Client: The target is an archaeal Roadblock/LAMTOR2 domain-containing protein.

Target sequence: MPEDLAMIKKILEKIGLSVPSIKHCLLMDRTGLLIASYTKYIFKEIDIDATGAIIGAVFQAAEEEASTLQYNELEIQINEYDDGFRFAVSCGDAGVLSVITEKDVQIGLVRASMKKYAPYLTKLLKKIFNTSNAKAMDDLKDLFSSDFESFL

Starting minibinder: MSLAEQFQAMEAEVRSNGDLSLMELRLVRVLARRMFDEAQREGTLTPEDRRAYEELDESLRELIAERARQ

Backbone model:
């Protein structure tokens, strides 16, 4: 468990460092709750948890749109703004990976980096959250301390 | 142990354990939401369960915001 959490943080950092123009990497669960983030630098402070929730909701809507258009799964959502880009890809049922960039960015490099690392994040998230409530509580005990053992 | 009692125990732990990292607090929040959603989906969620979840989530939001500023 602690090694899996450390690996998630390392992967987000690797994505953020893989392309110079990346500002934030966010990993959310499917309800829009932020699991982890990496911020390379801040020109303007943002509420990263609220941003993650909005990104998750928009991504879910985009997935529903694909069905309405009778397409298969959404591969990537890309939003272009005057001053940046926001990318999002599925990490399966476990979550959503998103990247926020400056405007001066090679879109293809961001897409390639996200496609490279999203499967690893998916595997780690499934490992962390892949069980019944009883096993999830046991994993939570391992995450915290022995003092949490009476939790159940 | 009822779902409400589980949420209450989680709240007590996160408030008393000052060593929990930001990521650990967020994972507790994700776990709590999954437990809540599962009970709602199964039709077993009581008003007491809902109140306990809401109190836990409010506490987690406050702690996460506080730790994020550090």

Consultant: Every structure and binding outcome here comes from computation, not measurement.

Client: The first step mutates the binder with R26->H + V28->T. What happens?

Consultant: It is predicted to bind far worse, so the start remains the running best. In binder helix 2, R26 lies against target L34 and forms a salt bridge with target D49, while V28 touches target F144. The variant cannot be placed reliably. Histidine, shorter and mostly uncharged, probably cannot keep that bridge, though either mutation could contribute.

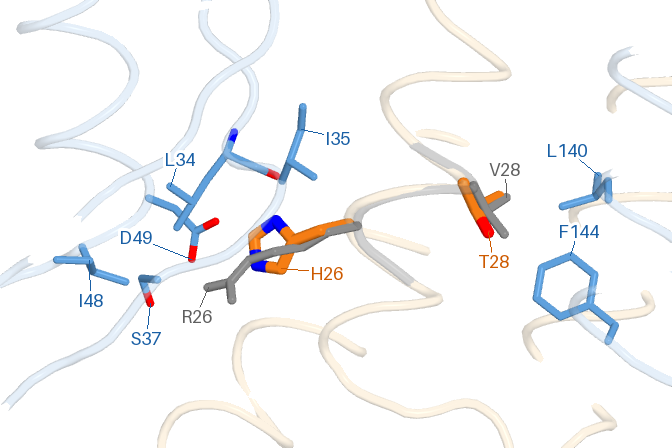
R26->H + V28->T overlaid on the earlier pose near target L34, D49 and F144, with old side chains gray, new ones orange and target residues blue. The close-ups each come from a single predicted structure, whose polar contacts are dashed; the text counts only contacts that most of the models share.

Client: What about E13->M + D19->G + L27->V?

Consultant: The calculation favors this set, which becomes the running best. In binder helix 1, E13 hardly reaches the target, whereas M13 rests against target F144, D147 and F148, plausibly because methionine suits aromatic neighbors. V27 keeps leucine's contacts with target L5 and F129, and loop position 19 makes no lasting contact either way.

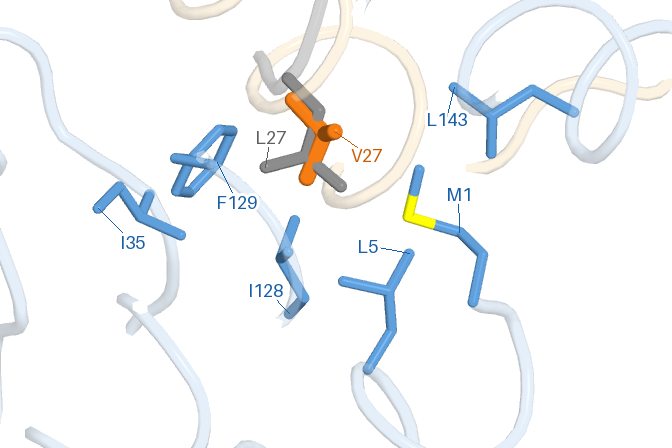
L27->V beside target L5 and F129.

Client: And A9->S + R26->E?

Consultant: Predicted affinity is far lower, and both are dropped. Binder A9 touches target F151 beforehand; afterward there is no dependable pose. Glutamate at 26 would face the negative charge of target D49, likely turning attraction into repulsion.

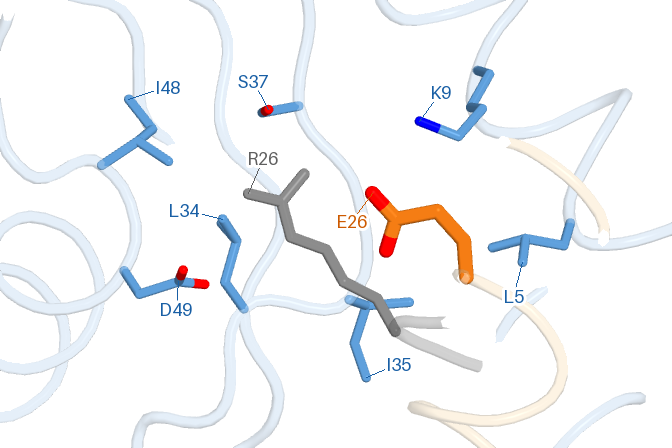
R26->E near target L34, I35 and D49.

Client: How does Q6->M + M10->A fare?

Consultant: It is predicted to be neutral, so the running best stands. Binder M6 keeps glutamine's contact with target M137 and adds target L140 and F148, while position 10 trades target L140 for F144. A gain at 6 may offset the smaller side chain at 10.

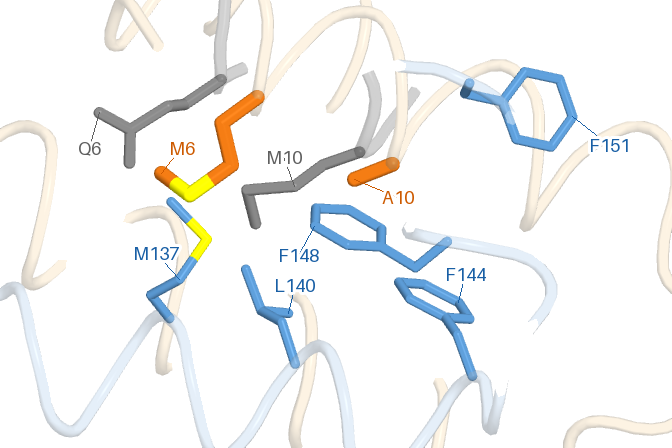
Q6->M + M10->A among target M137, L140, F144 and F148.

Client: What does R29->H + R34->Q do?

Consultant: It is predicted to impair binding severely and is not kept. These helix 2 arginines lean on target L33 and F129, respectively. Shorter side chains may not reach as far, but the variant's placement is too uncertain to tell.

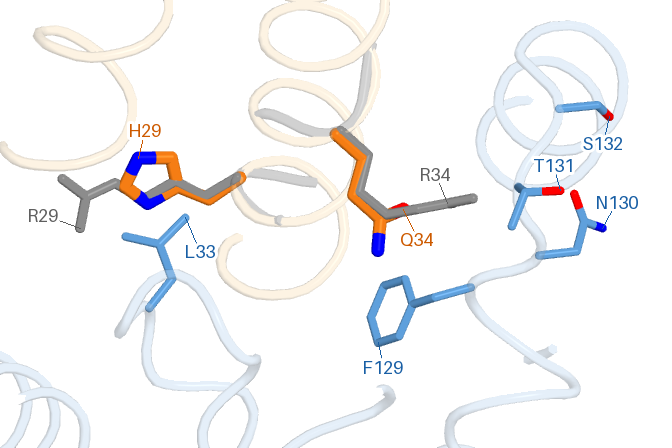
R29->H + R34->Q overlaid on the earlier pose near target L33 and F129.

Client: How about R26->Y + D37->E?

Consultant: The calculation strongly disfavors it, leaving the running best unchanged. No trustworthy pose emerges. Binder D37 only grazes target T31, so the likelier cause is tyrosine's inability to pair charges with target D49.

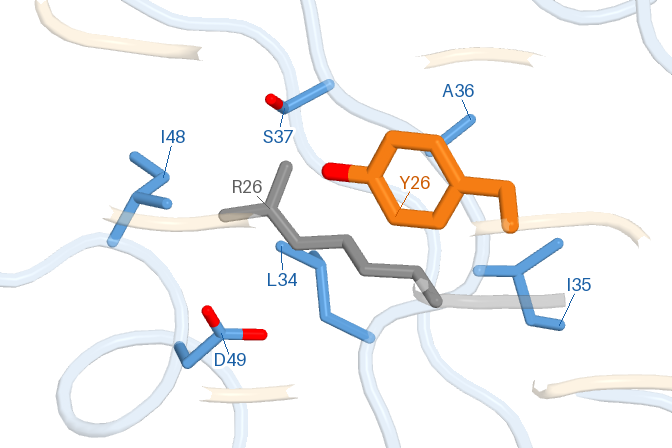
R26->Y near target L34, I35 and D49.

Client: And M23->I + L31->M?

Consultant: This pair is predicted to bind better and is carried forward. In binder helix 2, I23 still meets target L5 and A36, exchanging target I8 for K9. M31 retains target F129 and L140 and adds target M1 and D139. Flexible methionine may fit this largely nonpolar patch better, though its effect is not isolated.

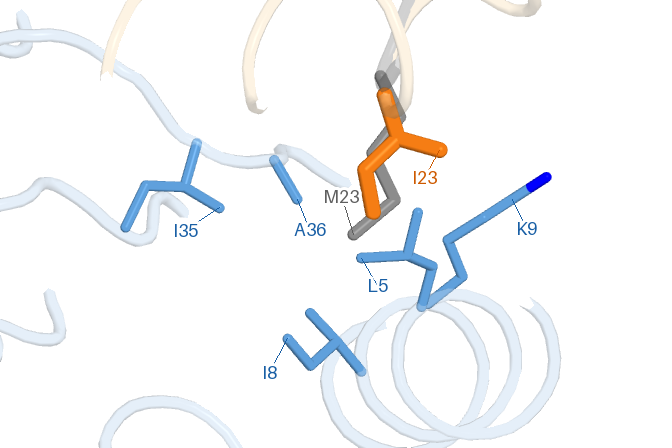
M23->I beside target L5, I8, K9 and A36.

Client: What comes of M13->F + R26->L + R34->M?

Consultant: Predicted affinity is much lower, so none is kept. The variant has no reliable pose, leaving phenylalanine's fit near target F144 unknown. Two binder arginines become nonpolar, presumably sacrificing R26's bridge to target D49 and R34's hydrogen bond to the backbone of target F129.

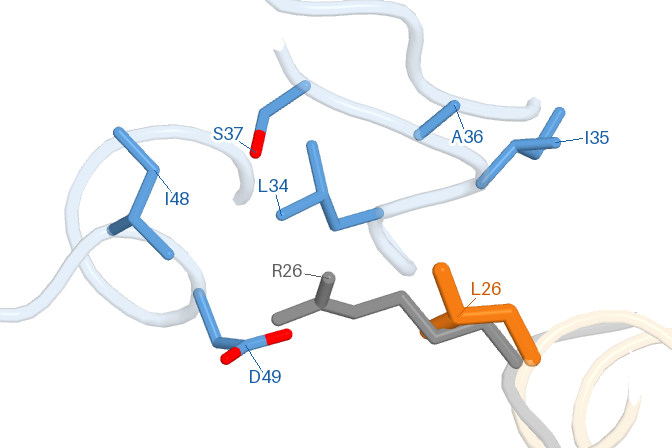
R26->L overlaid on the earlier pose near target L34, I35 and D49.

Client: What about Q6->M + A9->E?

Consultant: It is predicted to be beneficial, giving a new running best. Binder A9 merely brushes target L152, but E9 lies against target M137 and forms a salt bridge with target K141. M6 touches target N133 as well as M137. These gains may outweigh binder M13 losing target F148 and F151.

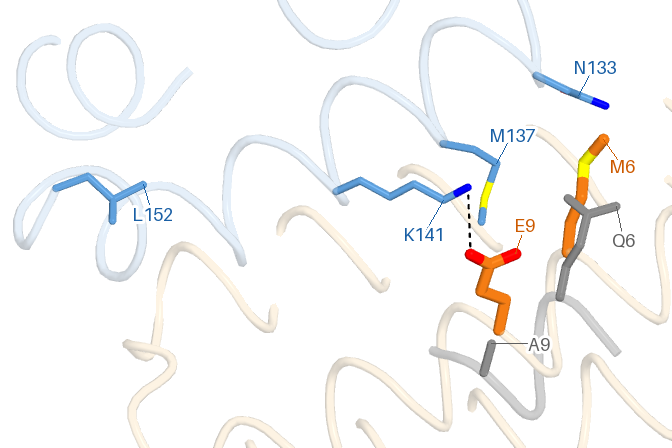
Q6->M + A9->E near target N133, M137 and K141.

Client: And V28->T + Q40->E + E58->A?

Consultant: This step is predicted to bind far worse and is discarded. Binder V28 only skims target L140, T28 has no stable contact, and positions 40 and 58 have none before or after. Elsewhere, binder M6 loses target N133, E9 loses target M137, and R34 loses a hydrogen bond to the backbone of target A94. Contacts at the mutated sites do not explain so large a drop.

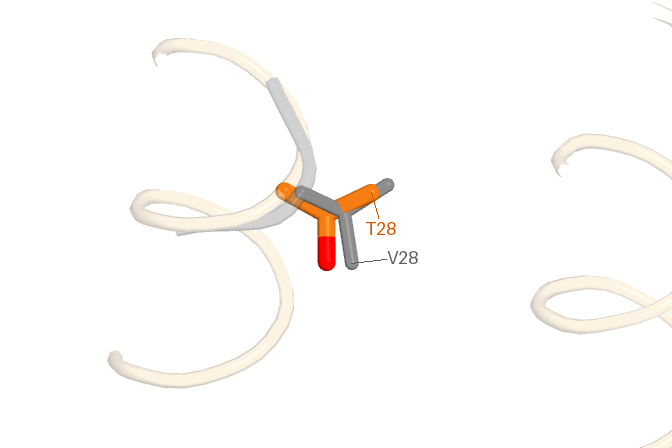
V28->T with the old binder overlaid on the new pose and no target residue near enough to draw.

Client: How does M10->F + R26->H do?

Consultant: It is predicted to be highly deleterious, and the running best holds. No pose is convincing. Binder M10 sits against target M137 and L140, where a rigid ring might crowd, and histidine again probably forfeits the bridge to target D49.

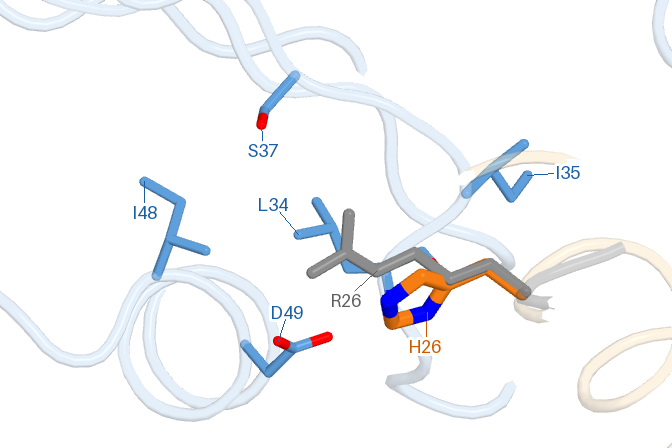
R26->H overlaid on the earlier pose near target L34, I35 and D49.

Client: What about G18->P + S21->E?

Consultant: Predicted affinity is higher, so both join the running best. Neither original loop residue holds onto the target, but binder E21 forms a salt bridge with target K9. P18 makes no lasting contact, although proline might help by stiffening the loop.

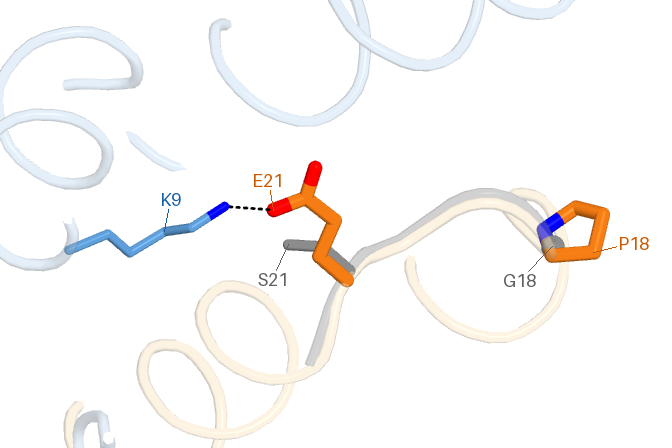
G18->P + S21->E with target K9.

Client: And I23->L + V28->T?

Consultant: The pair is predicted to improve binding and is kept. Binder L23 retains target L5 and A36 while swapping target K9 for F148. T28 settles against target L140 and F144, which valine only grazes, and binder V14 gains target F144. Binder E21 gives up its bridge to target K9 and lies by target F148 and the like-charged E149. Better packing may cover that cost. V28->T also appears in two disfavored steps, so its effect cannot be judged apart from its companions.

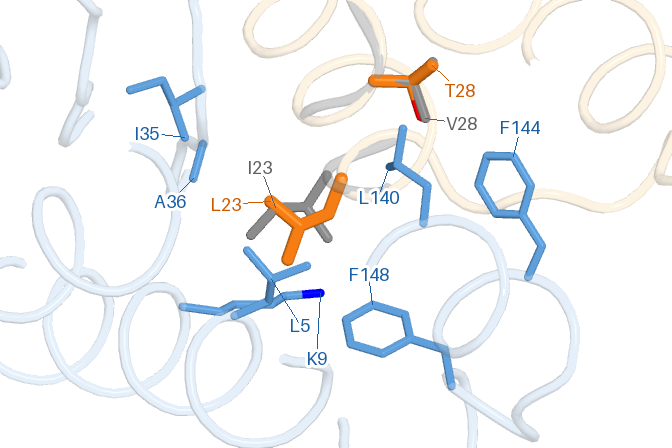
I23->L + V28->T among target L5, A36, L140, F144 and F148.

Client: What happens with E24->L + R26->F?

Consultant: It is heavily disfavored by the calculation and set aside. Binder F26 preserves arginine's contacts with target L34 and I35 but lacks the bridge to target D49, suggesting that packing alone is insufficient. L24 keeps target L143 but loses target F148, and binder L23 and V27 also shed contacts, so the cause may be shared.

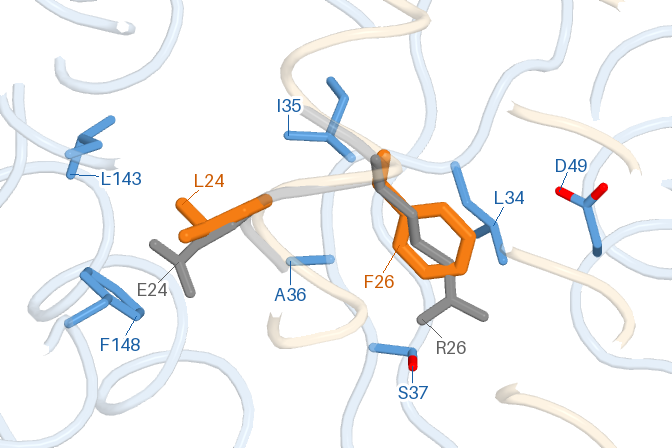
E24->L + R26->F near target L34, I35, D49, L143 and F148.

Client: How about M13->L + R26->Y?

Consultant: That variant is predicted to bind much worse, so neither mutation stays. Binder Y26 hydrogen-bonds to target D29 and touches target I35 and F129, apparently a poor exchange for the bridge to target D49. L13 holds target F144 but loses target K141.

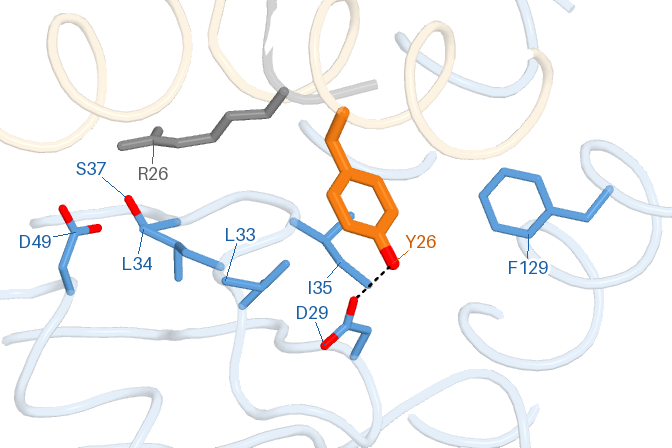
R26->Y among target D29, I35, D49 and F129.

Client: And R26->I + V30->L?

Consultant: It is predicted to impair binding greatly, and the running best stands. Binder V30 nestles among target D29, L33 and F129, where leucine may be too large, and isoleucine at 26 offers no charge to target D49. Without a dependable pose, both explanations are tentative.

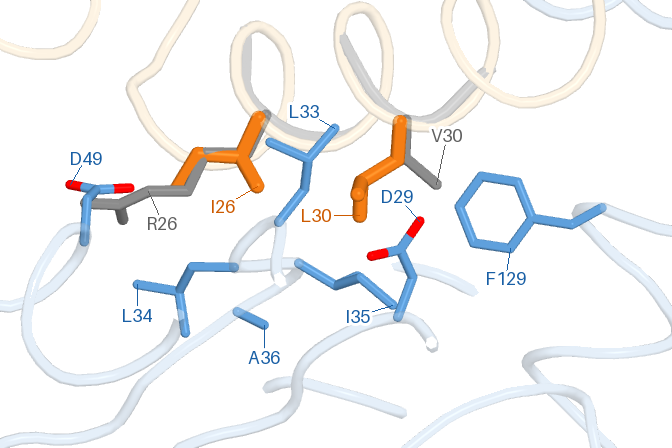
R26->I + V30->L overlaid on the earlier pose near target D29, L33, D49 and F129.

Client: What does V14->L + N17->Y + M35->E give?

Consultant: Predicted affinity is far lower, and all are dropped. Binder L14 keeps target F144, loop residue Y17 engages that ring more than asparagine does, and E35 keeps target N133. Binder E21 leaves target F148 and L152 and regains its bridge to target K9. These contacts do not clearly account for the decline.

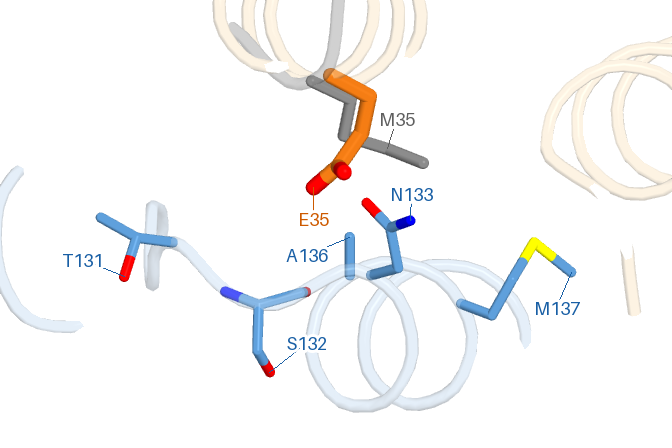
M35->E near target N133, A136 and M137.

Client: And E21->V + M31->F?

Consultant: It is predicted to bind about equally well and is not adopted. Binder F31 meets the same target residues as methionine: M1, I128, F129, A136 and L140, so that patch seems to accept either large nonpolar side chain. V21 keeps target F148 and removes the like charge near target E149, but loses target L152.

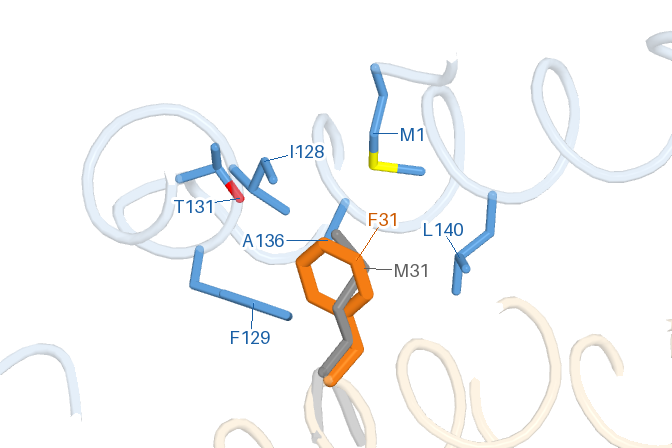
M31->F among target M1, I128, F129, A136 and L140.

Client: Which design is best overall?

Consultant: The running best after I23->L + V28->T, which is predicted to bind far better than the start, with a confidently modelled interface. Relative to the start, it carries Q6->M + A9->E + E13->M + G18->P + D19->G + S21->E + M23->L + L27->V + V28->T + L31->M.

Final sequence: MSLAEMFQEMEAMVRSNPGLELLELRVTRVMARRMFDEAQREGTLTPEDRRAYEELDESLRELIAERARQ

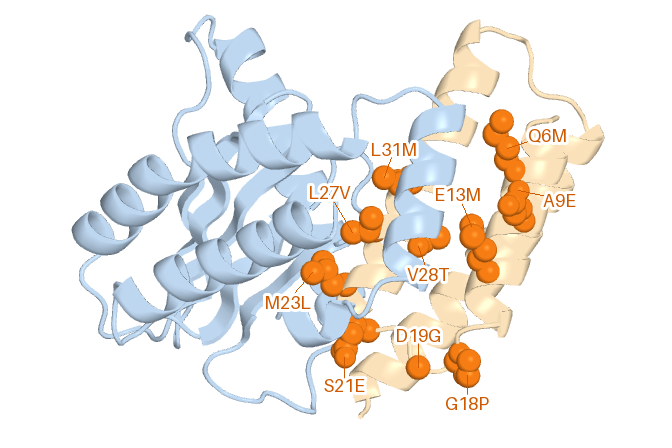
The final complex, with the target pale blue, the binder pale orange and side chains that differ from the start as orange spheres.

Client: What does this target want from a binder?

Consultant: The predictions favor arginine at binder position 26, long enough to lie along target L34 and I35 and charged to pair with target D49. Every step replacing it is strongly disfavored, although each includes other mutations.

Around it on helix 2, they favor nonpolar side chains: L23, V27 and V30 across target L5, A36, L33 and F129, and a large one such as methionine at 31. Binder methionines 6, 10 and 13, with V14, L20 and the small T28, cover target M137, L140 and F144. Glutamates at binder positions 9 and 21 arrive in favored steps, but neither salt bridge persists in the final model, so those charges look less essential.

The predictions argue against acidic, aromatic or aliphatic replacements at 26 and, more tentatively, against giving up binder R29, which rests on target L33, or R34, which hydrogen-bonds to target N130 and the F129 backbone.